# Editing a nanobody against Candida MAM33

The target was the mitochondrial acidic protein MAM33 from Candida: MLKSLPTTLRSVSVKRIASQSSRLRSSIALKSTCPRVVVPVLARSFHQTAIAFNQTPESALNEVVKAESKISEAIPNELDQVYQDFLTTSGFEVVSTPGTASVELVKKDAETGNILHVYFDIDEVTDIPTEDLAALESGDLEEEANQLDQLLCNVKILVENPSNNTGLFLNLFLQNTESSFMIDFVNVQDDVKSFIRAIKEENEFIDKFKYQGPKFAELDESLQTEFENYLVAKGIDNELADFIVAFSDFKEESEYRTWLNAVSKFLN

The starting nanobody, numbered sequentially along its chain, was: EVQLVESGGGLVQPGRSLTLSCAASGFTGERVFDGWYRQAPGKQRELVAAILVDQPYYADSVKGRFTISRDNAKNSIYLQMNSLRPEDTALYYCAAIGLGSSGLYWGQGTQVTVSS

Modelled complex:
């Protein structure tokens, strides 16, 4: 059913739409008409400009903030039904605190009693120079040139075994357009309760004094395959990848609206 | 502050080899892209070799002759250039992206001149 949509609509990543939406809001007053070229907006310097004598600086700024809020609120910020259905069918529960960029998905694996944690951060998205890379060939003779997505997101997986206080930690990268994950490394946590506490209190996933495991890409092929199969069996698959992208865009817009309201309140 | 500093450029005869080095410092997170760009006089800057996460990529014009590598312990990125040709003459730039960065960081460039 979804494959019947025009390719151009599906090829626009949800993260790019949110990033484009933020830039479009900033440039709506500029009336930009150049949709083919995404040019990074550089920071600009500022200096004294003309002053409106019949309005305070606070009031003038707040008028613009309120106008921006009206524009933002005119478009509903709702998670599409397919993604809400994903939460119901997958069993994942969202843990997200307003005012933070960090997101956690949690579910219990009924077959093992383990708890699956998925961590991502809406600010940890990296634009890759895809146009430049598209002209290159892979150095791996067995791989054809991959279609590279411009967005690379770090996704962290913890499989918690509460019965013996251990965990399996996996650091992943998400390629948005392919809705696929790559495993960076895997390690074992021998005190998972302390590890979870460090995550919650310090946003700390990496103990630089510990061995993080071998480079995953250098492992025996059957070991790589069975780790990948293991993650897919736990629900770390393209459907989750799509959800992470959609939820990140949803949360970014929610945080933008909260930020606008906070600025307005400060100015009143 | 992020800094990328290239070295190892110079004048070399066709068919010879040269190794470029780039010292990377000041990144607060993992680097996910390391690249070597070059710009010949009157031409646009082009990417010639890159590592995305752990996978190397090469422009067709240099594949088999150039090898990109890195040494994470030294925070260094390397370009081994073998069988150099006059058309490889360019200003070579190191570029990198850290996870969560808003764009590429650039070095100042090192000149490579291949002439007989």
């Amino acid at each position: 059913m979804l494959k019947s949509l025009p390719t151009t609509l599906r090829s626009v990543s949800v993260k790019r739409i949110a990033s484009q939406s933020s830039r479009l809001r900033s440039s709506i007053a500029l009336k930009s008409t150049c949709p083919r070229v995404v040019v990074p907006v550089l920071a600009r310097s500022f200096h004294q400009t003309a002053i409106a004598f019949n309005q305070t600086p606070e009031s003038a700024l707040n008028e613009v903030v309120k106008a921006e809020s009206k524009i933002s609120e005119a478009i509903p910020n709702e998670l599409d039904q397919v993604y809400q259905d994903f939460l119901t069918t997958s069993g994942f529960e969202v843990v997200s605190t307003p005012g933070t960029a960090s997101v956690e998905l949690v579910k219990k694996d009924a077959e093992t009693g383990n708890i699956l944690h998925v961590y991502f951060d809406i600010d940890e998205v990296t634009d890759i120079p895809t146009e430049d890379l598209a002209a290159l060939e892979s150095g791996d003779l067995e791989e054809e040139a991959n279609q590279l997505d411009q967005l690379l997101c770090n996704v962290k997986i913890l499989v918690e075994n509460p019965s013996n206080n251990t965990g399996l930690f996996l650091n992943l990268f998400l390629q948005n357009t392919e809705s696929s994950f790559m495993i960076d490394f895997v390690n074992v946590q021998d005190d998972v309760k302390s590890f979870i506490r460090a995550i919650k209190e310090e946003n700390e996933f990496i103990d630089k004094f510990k061995y993080q495991g071998p480079k995953f890409a250098e492992l025996d092929e059957s070991l790589q395959t069975e780790f990948e199969n293991y993650l897919v069996a736990k629900g770390i698959d393209n459907e989750l990848a799509d959800f992470i992208v959609a939820f990140s865009d949803f949360k970014e817009e929610s945080e933008y609206r909260t930020w606008l309201n906070a600025v307005s309140k400060f100015l009143n | 502050e992020v800094q990328l500093v290239e070295s190892g450029g110079g004048l070399v005869q066709p068919g010879r080899s040269l190794t470029l080095s780039c010292a990377a410092s000041g990144f607060t997170g993992e680097r996910v892209f390391d690249g070597w760009y070059r710009q010949a006089p009157g031409k646009q800057r082009e990417l010639v070799a890159a590592i995305l996460v752990d996978q190397p990529y090469y422009a067709d014009s240099v594949k088999g002759r150039f090898t990109i590598s890195r040494d994470n312990a030294k925070n260094s990125i390397y370009l081994q250039m073998n069988s150099l040709r006059p058309e490889d003459t360019a200003l070579y730039y190191c570029a990198a992206i850290g996870l969560g960065s808003s764009g590429l960081y650039w070095g100042q460039g090192t000149q490579v001149t291949v002439s007989s």

All structures and effects on binding described here came from a prediction model, not from laboratory measurements.

## D54Y, Y57K and S101G

Together, D54Y, Y57K and S101G were predicted to be neutral, so the starting nanobody remained the template. In CDR2, Y54 gave up a salt bridge to target K215, escaped the like charge of target D184 and rested against target M182. K57 traded the tyrosine's packing around target L133 and L136 for contacts including a salt bridge to target E144. G101, in CDR3, had no consistent partner. The nanobody sat differently on the target, so these were more than local exchanges.

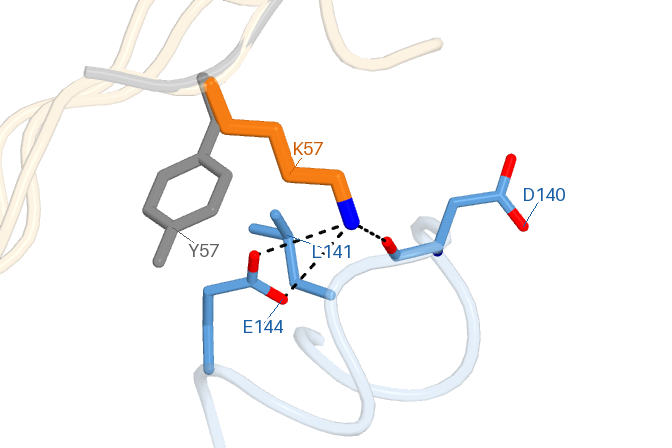
Y57K near target D140, L141 and E144, with the old binder superposed on the new pose (old side chain gray, new orange, target residues blue). Here and below, any dashes link polar atoms that lie close in one sampled model; only those that persist from model to model count as bonds in the text.

## Q55T and G100L

Pairing Q55T with G100L gave a predicted loss. In the template, Q55 only grazed the target, while the G100 backbone hydrogen-bonded to target T126. The variant could not be placed reliably, leaving its contacts unknown, but leucine may have crowded that close backbone approach.

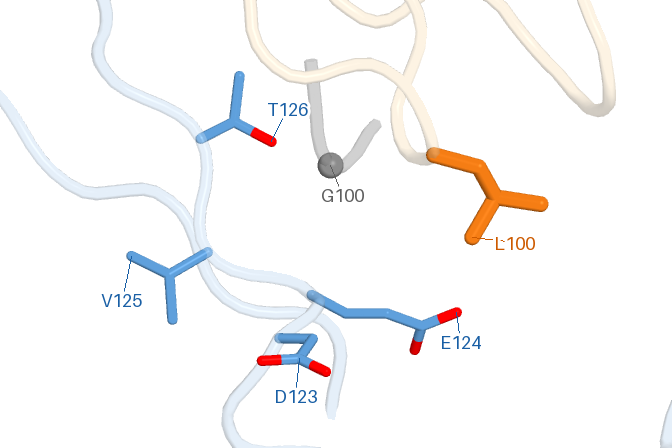
G100L overlaid on the template pose, beside target residues D123 to T126.

## Q55V, Y58N and G100D

The variant carrying Q55V, Y58N and G100D was predicted to be strongly deleterious. No dependable pose emerged. Besides changing the peripheral Q55 and bringing a charge near target T126, it replaced Y58, which had lain against target G139 and made a backbone hydrogen bond with target E137. The effects could not be separated.

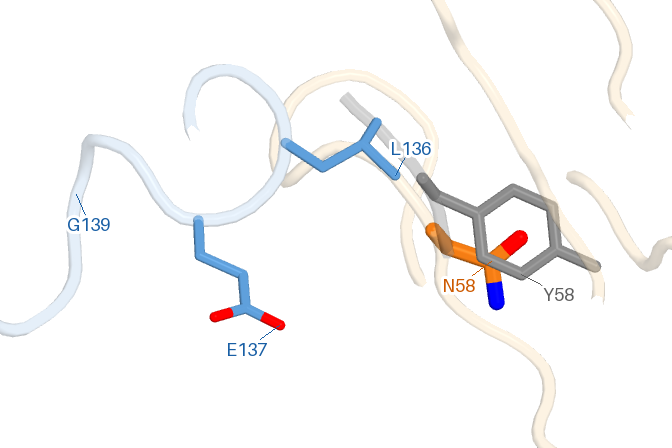
Y58N with target L136, E137 and G139.

## F33N, Y57M and Y58P

A large predicted loss followed F33N, Y57M and Y58P, and the binding mode became uncertain. F33, in CDR1, had covered target P129 and L133, a nonpolar patch poorly suited to asparagine, and Y57 had also reached that leucine. Proline lacks an amide hydrogen and restricts the backbone, so it may have disturbed the pairing with target E137.

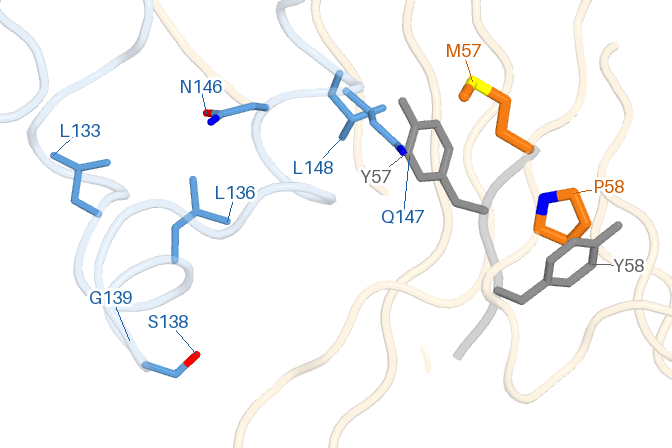
Y57M and Y58P among target residues including L133, L136 and G139.

## I97W, G98S and G100R

Changing CDR3 through I97W, G98S and G100R was predicted to be severely damaging. All three original residues had lain near target T126, with I97 also contacting target P129. The enlarged loop plausibly no longer fitted there, although there was no trustworthy pose to confirm it.

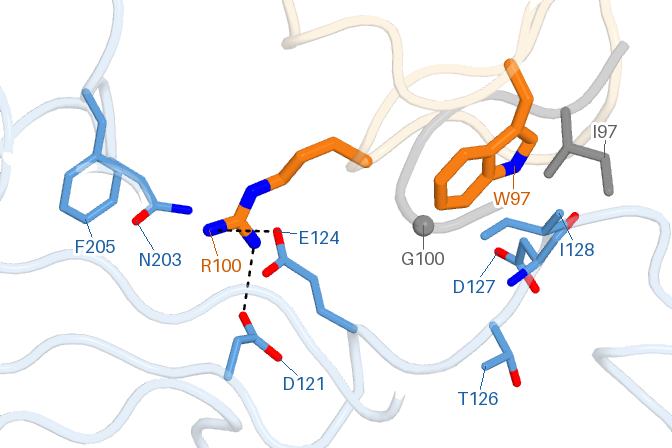
G100R and I97W with target residues including E124, T126 and D127.

## I97W and G100A

I97W with G100A was predicted to be deleterious, and again the placement was unresolved. Keeping G98 and using alanine at position 100 cost less than the previous combination, consistent with limited room beside target T126.

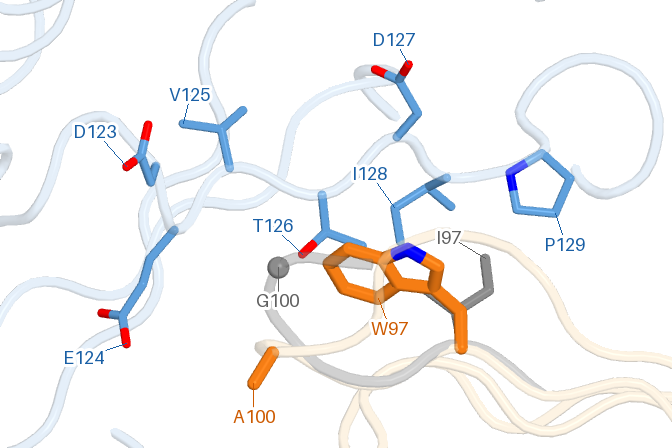
I97W and G100A superposed on the template pose, along target residues D123 to P129.

## E30H and G100T

E30H and G100T produced a predicted loss. Histidine removed a negative charge near target D184, which might have helped, but the variant had no convincing pose. Every replacement of G100 had now accompanied a loss. That suggested a need for glycine's size or flexibility, though it was never edited alone.

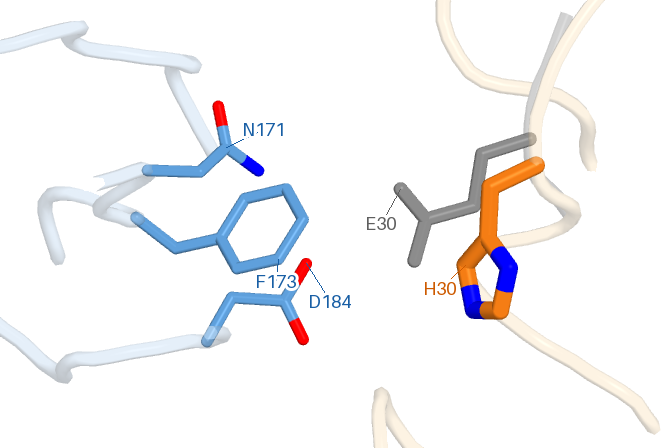
E30H overlaid on the template pose, near target N171, F173 and D184.

## V53Y, D54I and A59W

The CDR2 edits V53Y, D54I and A59W were predicted to be highly damaging. V53 had contacted target F173, D54 had paired with target K215, and A59 had brushed target L136. Losing that salt bridge had been tolerated in the first variant, so the two bulky aromatics were reasonable suspects, but the complex was too uncertain to tell.

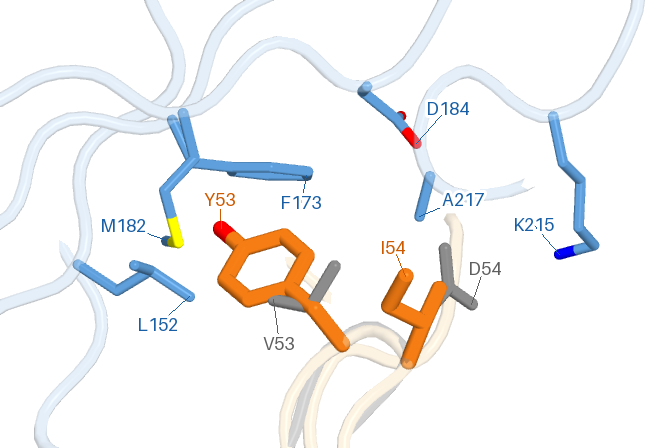
V53Y and D54I placed on the template pose, with target residues including F173, D184 and K215.

## A59R, I97L and S101G

The combination of A59R, I97L and S101G was predicted to be beneficial and became the template. Where serine had only skimmed the target strand, G101 formed a backbone-to-backbone hydrogen bond with target D127. L97 kept contact with target T126 but not P129, and R59 stayed peripheral. Elsewhere, V32 reached target T126 and D54 reached target A217, while CDR2 loosened its contacts with target L136, G139 and L148.

Glycine may have let the loop settle against the strand. It had made no such bond in the first variant, however, so any benefit appeared to depend on context.

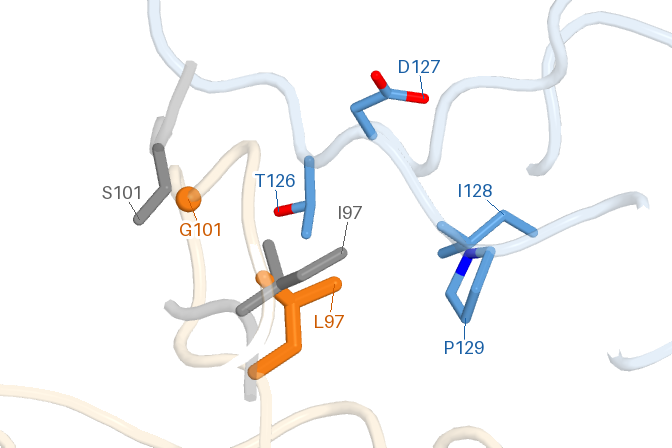
I97L and S101G beside target T126, D127, I128 and P129.

## V32G and F33G

V32G and F33G brought a large predicted loss, with no well-defined pose. V32 had nestled among target T126, L152 and F173, and F33 against target P129 and L133. Two glycines removed those hydrophobic side chains and probably made CDR1 more mobile as well.

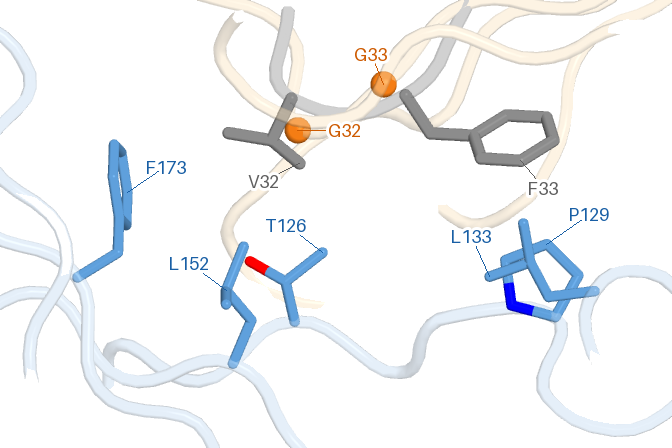
V32G and F33G overlaid on the template pose, with target T126, P129, L133, L152 and F173.

## E30K and R59I

E30K plus R59I was predicted to be deleterious. The charge reversal exchanged a salt bridge to target K215 for one to target D184, and I59 leaned against target L136. Both looked reasonable locally, and Y57 gained contact with target E137. However, binder L47, V53 and L99 lost their contacts with target L133, L152 and N154, respectively, which may have outweighed the additions.

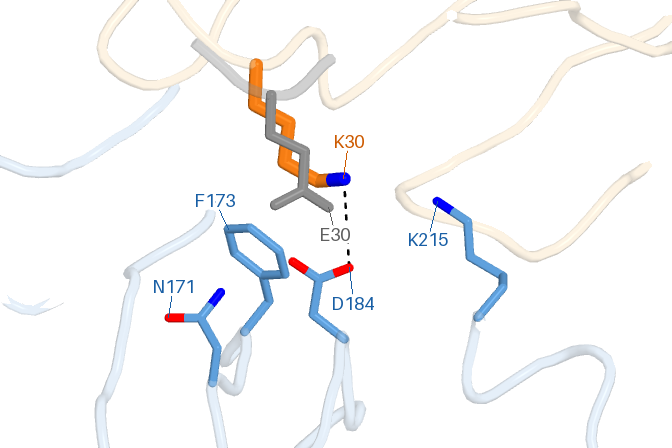
E30K with target N171, F173, D184 and K215.

## D54N and Y57K

D54N and Y57K yielded a predicted gain, and both were carried forward. N54 surrendered the salt bridge to target K215 but hydrogen-bonded to target D184, whose charge had opposed the aspartate. Position 57 only grazed target L133 and L136 before and after, and L99 lost contact with target N154. Replacing repulsion with a hydrogen bond was the likeliest explanation, although D54N was not tested alone.

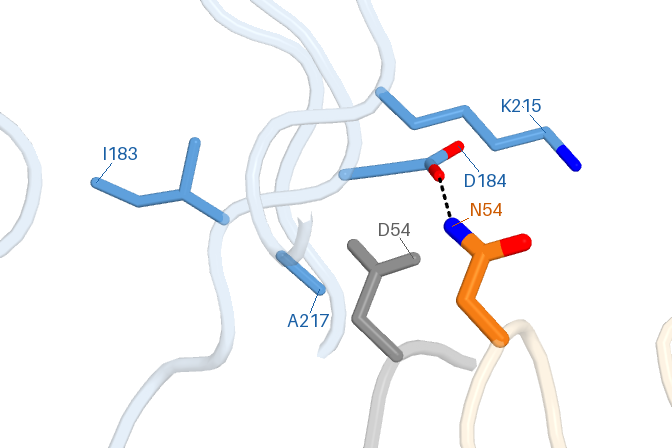
D54N with target I183, D184, K215 and A217.

## G29E and L99N

Adding G29E and L99N was predicted to be advantageous, making this variant the template. L99 had rested against target E124 and F173. Asparagine kept the F173 contact and added a hydrogen bond to target T126, whose hydroxyl suits a polar partner. V53 also gained contact with target M182. Position 29 had no persistent partner either way, so the contacts did not explain any contribution from it.

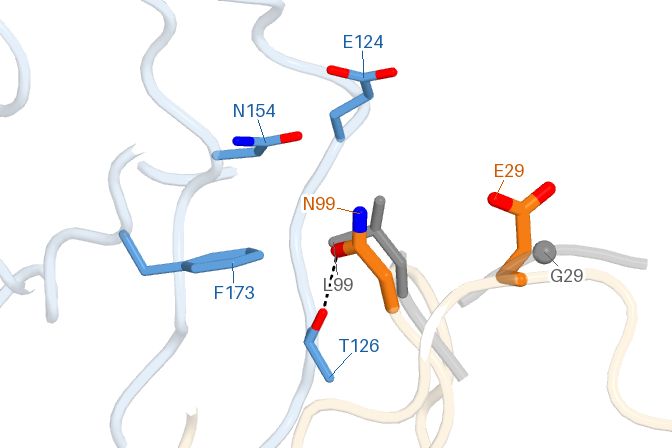
L99N and G29E, shown with target E124, T126, N154 and F173.

## R59N and L104Y

R59N with L104Y was predicted to be strongly damaging and was not kept. N59 met target L136, and Y104 lay against target P129 as leucine had. But the nanobody shifted, and G101 lost its backbone bond to target D127. The larger ring may have displaced CDR3, though position 59 could also have mattered: both replacements of R59 drew closer to target L136, and both accompanied losses.

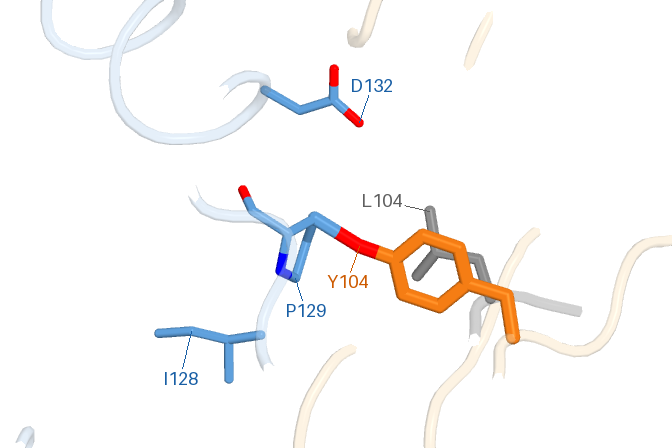
L104Y beside target I128, P129 and D132.

## The final design and what the predictions favored

The best design carried G29E, D54N, Y57K, A59R, I97L, L99N and S101G. It represented a large predicted gain over the start, with an interface modelled at moderate confidence.

Its sequence was: EVQLVESGGGLVQPGRSLTLSCAASGFTEERVFDGWYRQAPGKQRELVAAILVNQPKYRDSVKGRFTISRDNAKNSIYLQMNSLRPEDTALYYCAALGNGGSGLYWGQGTQVTVSS

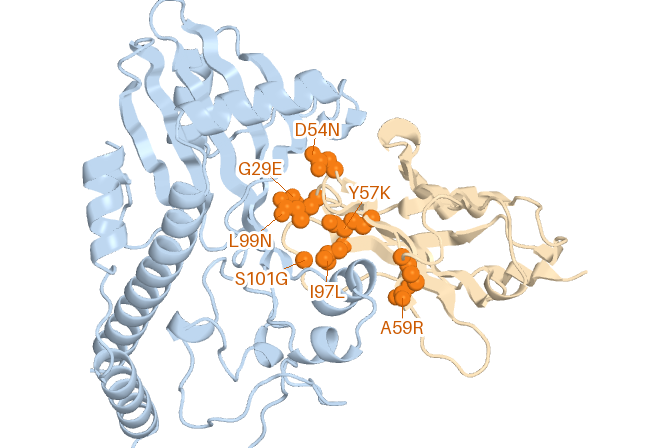
The final complex, with the target pale blue, the binder pale orange and side chains differing from the start as orange spheres.

The predictions favored a hydrophobic foundation: binder V32 and V53 against target L152 and F173, an aromatic F33 over target P129 and L133, and L52 against target I128. From the framework, Y37 hydrogen-bonded to target D132, and L47 lay along the same helix.

In CDR3, they favored glycines at 100 and 101 for backbone bonds to target T126 and D127, a small polar residue at 99, and leucines at 97 and 104. Near target D184, a neutral hydrogen-bonding residue appeared to suit position 54; in the final model, N54 bonded to the backbone of target I183 and contacted target A217.

The changes to avoid, all inferred from combined edits, were adding a side chain at 100, stripping those at 32 and 33, and introducing large aromatics at 53, 97 or 104. New salt bridges to this acidic target were not enough for a predicted gain when existing packing was lost.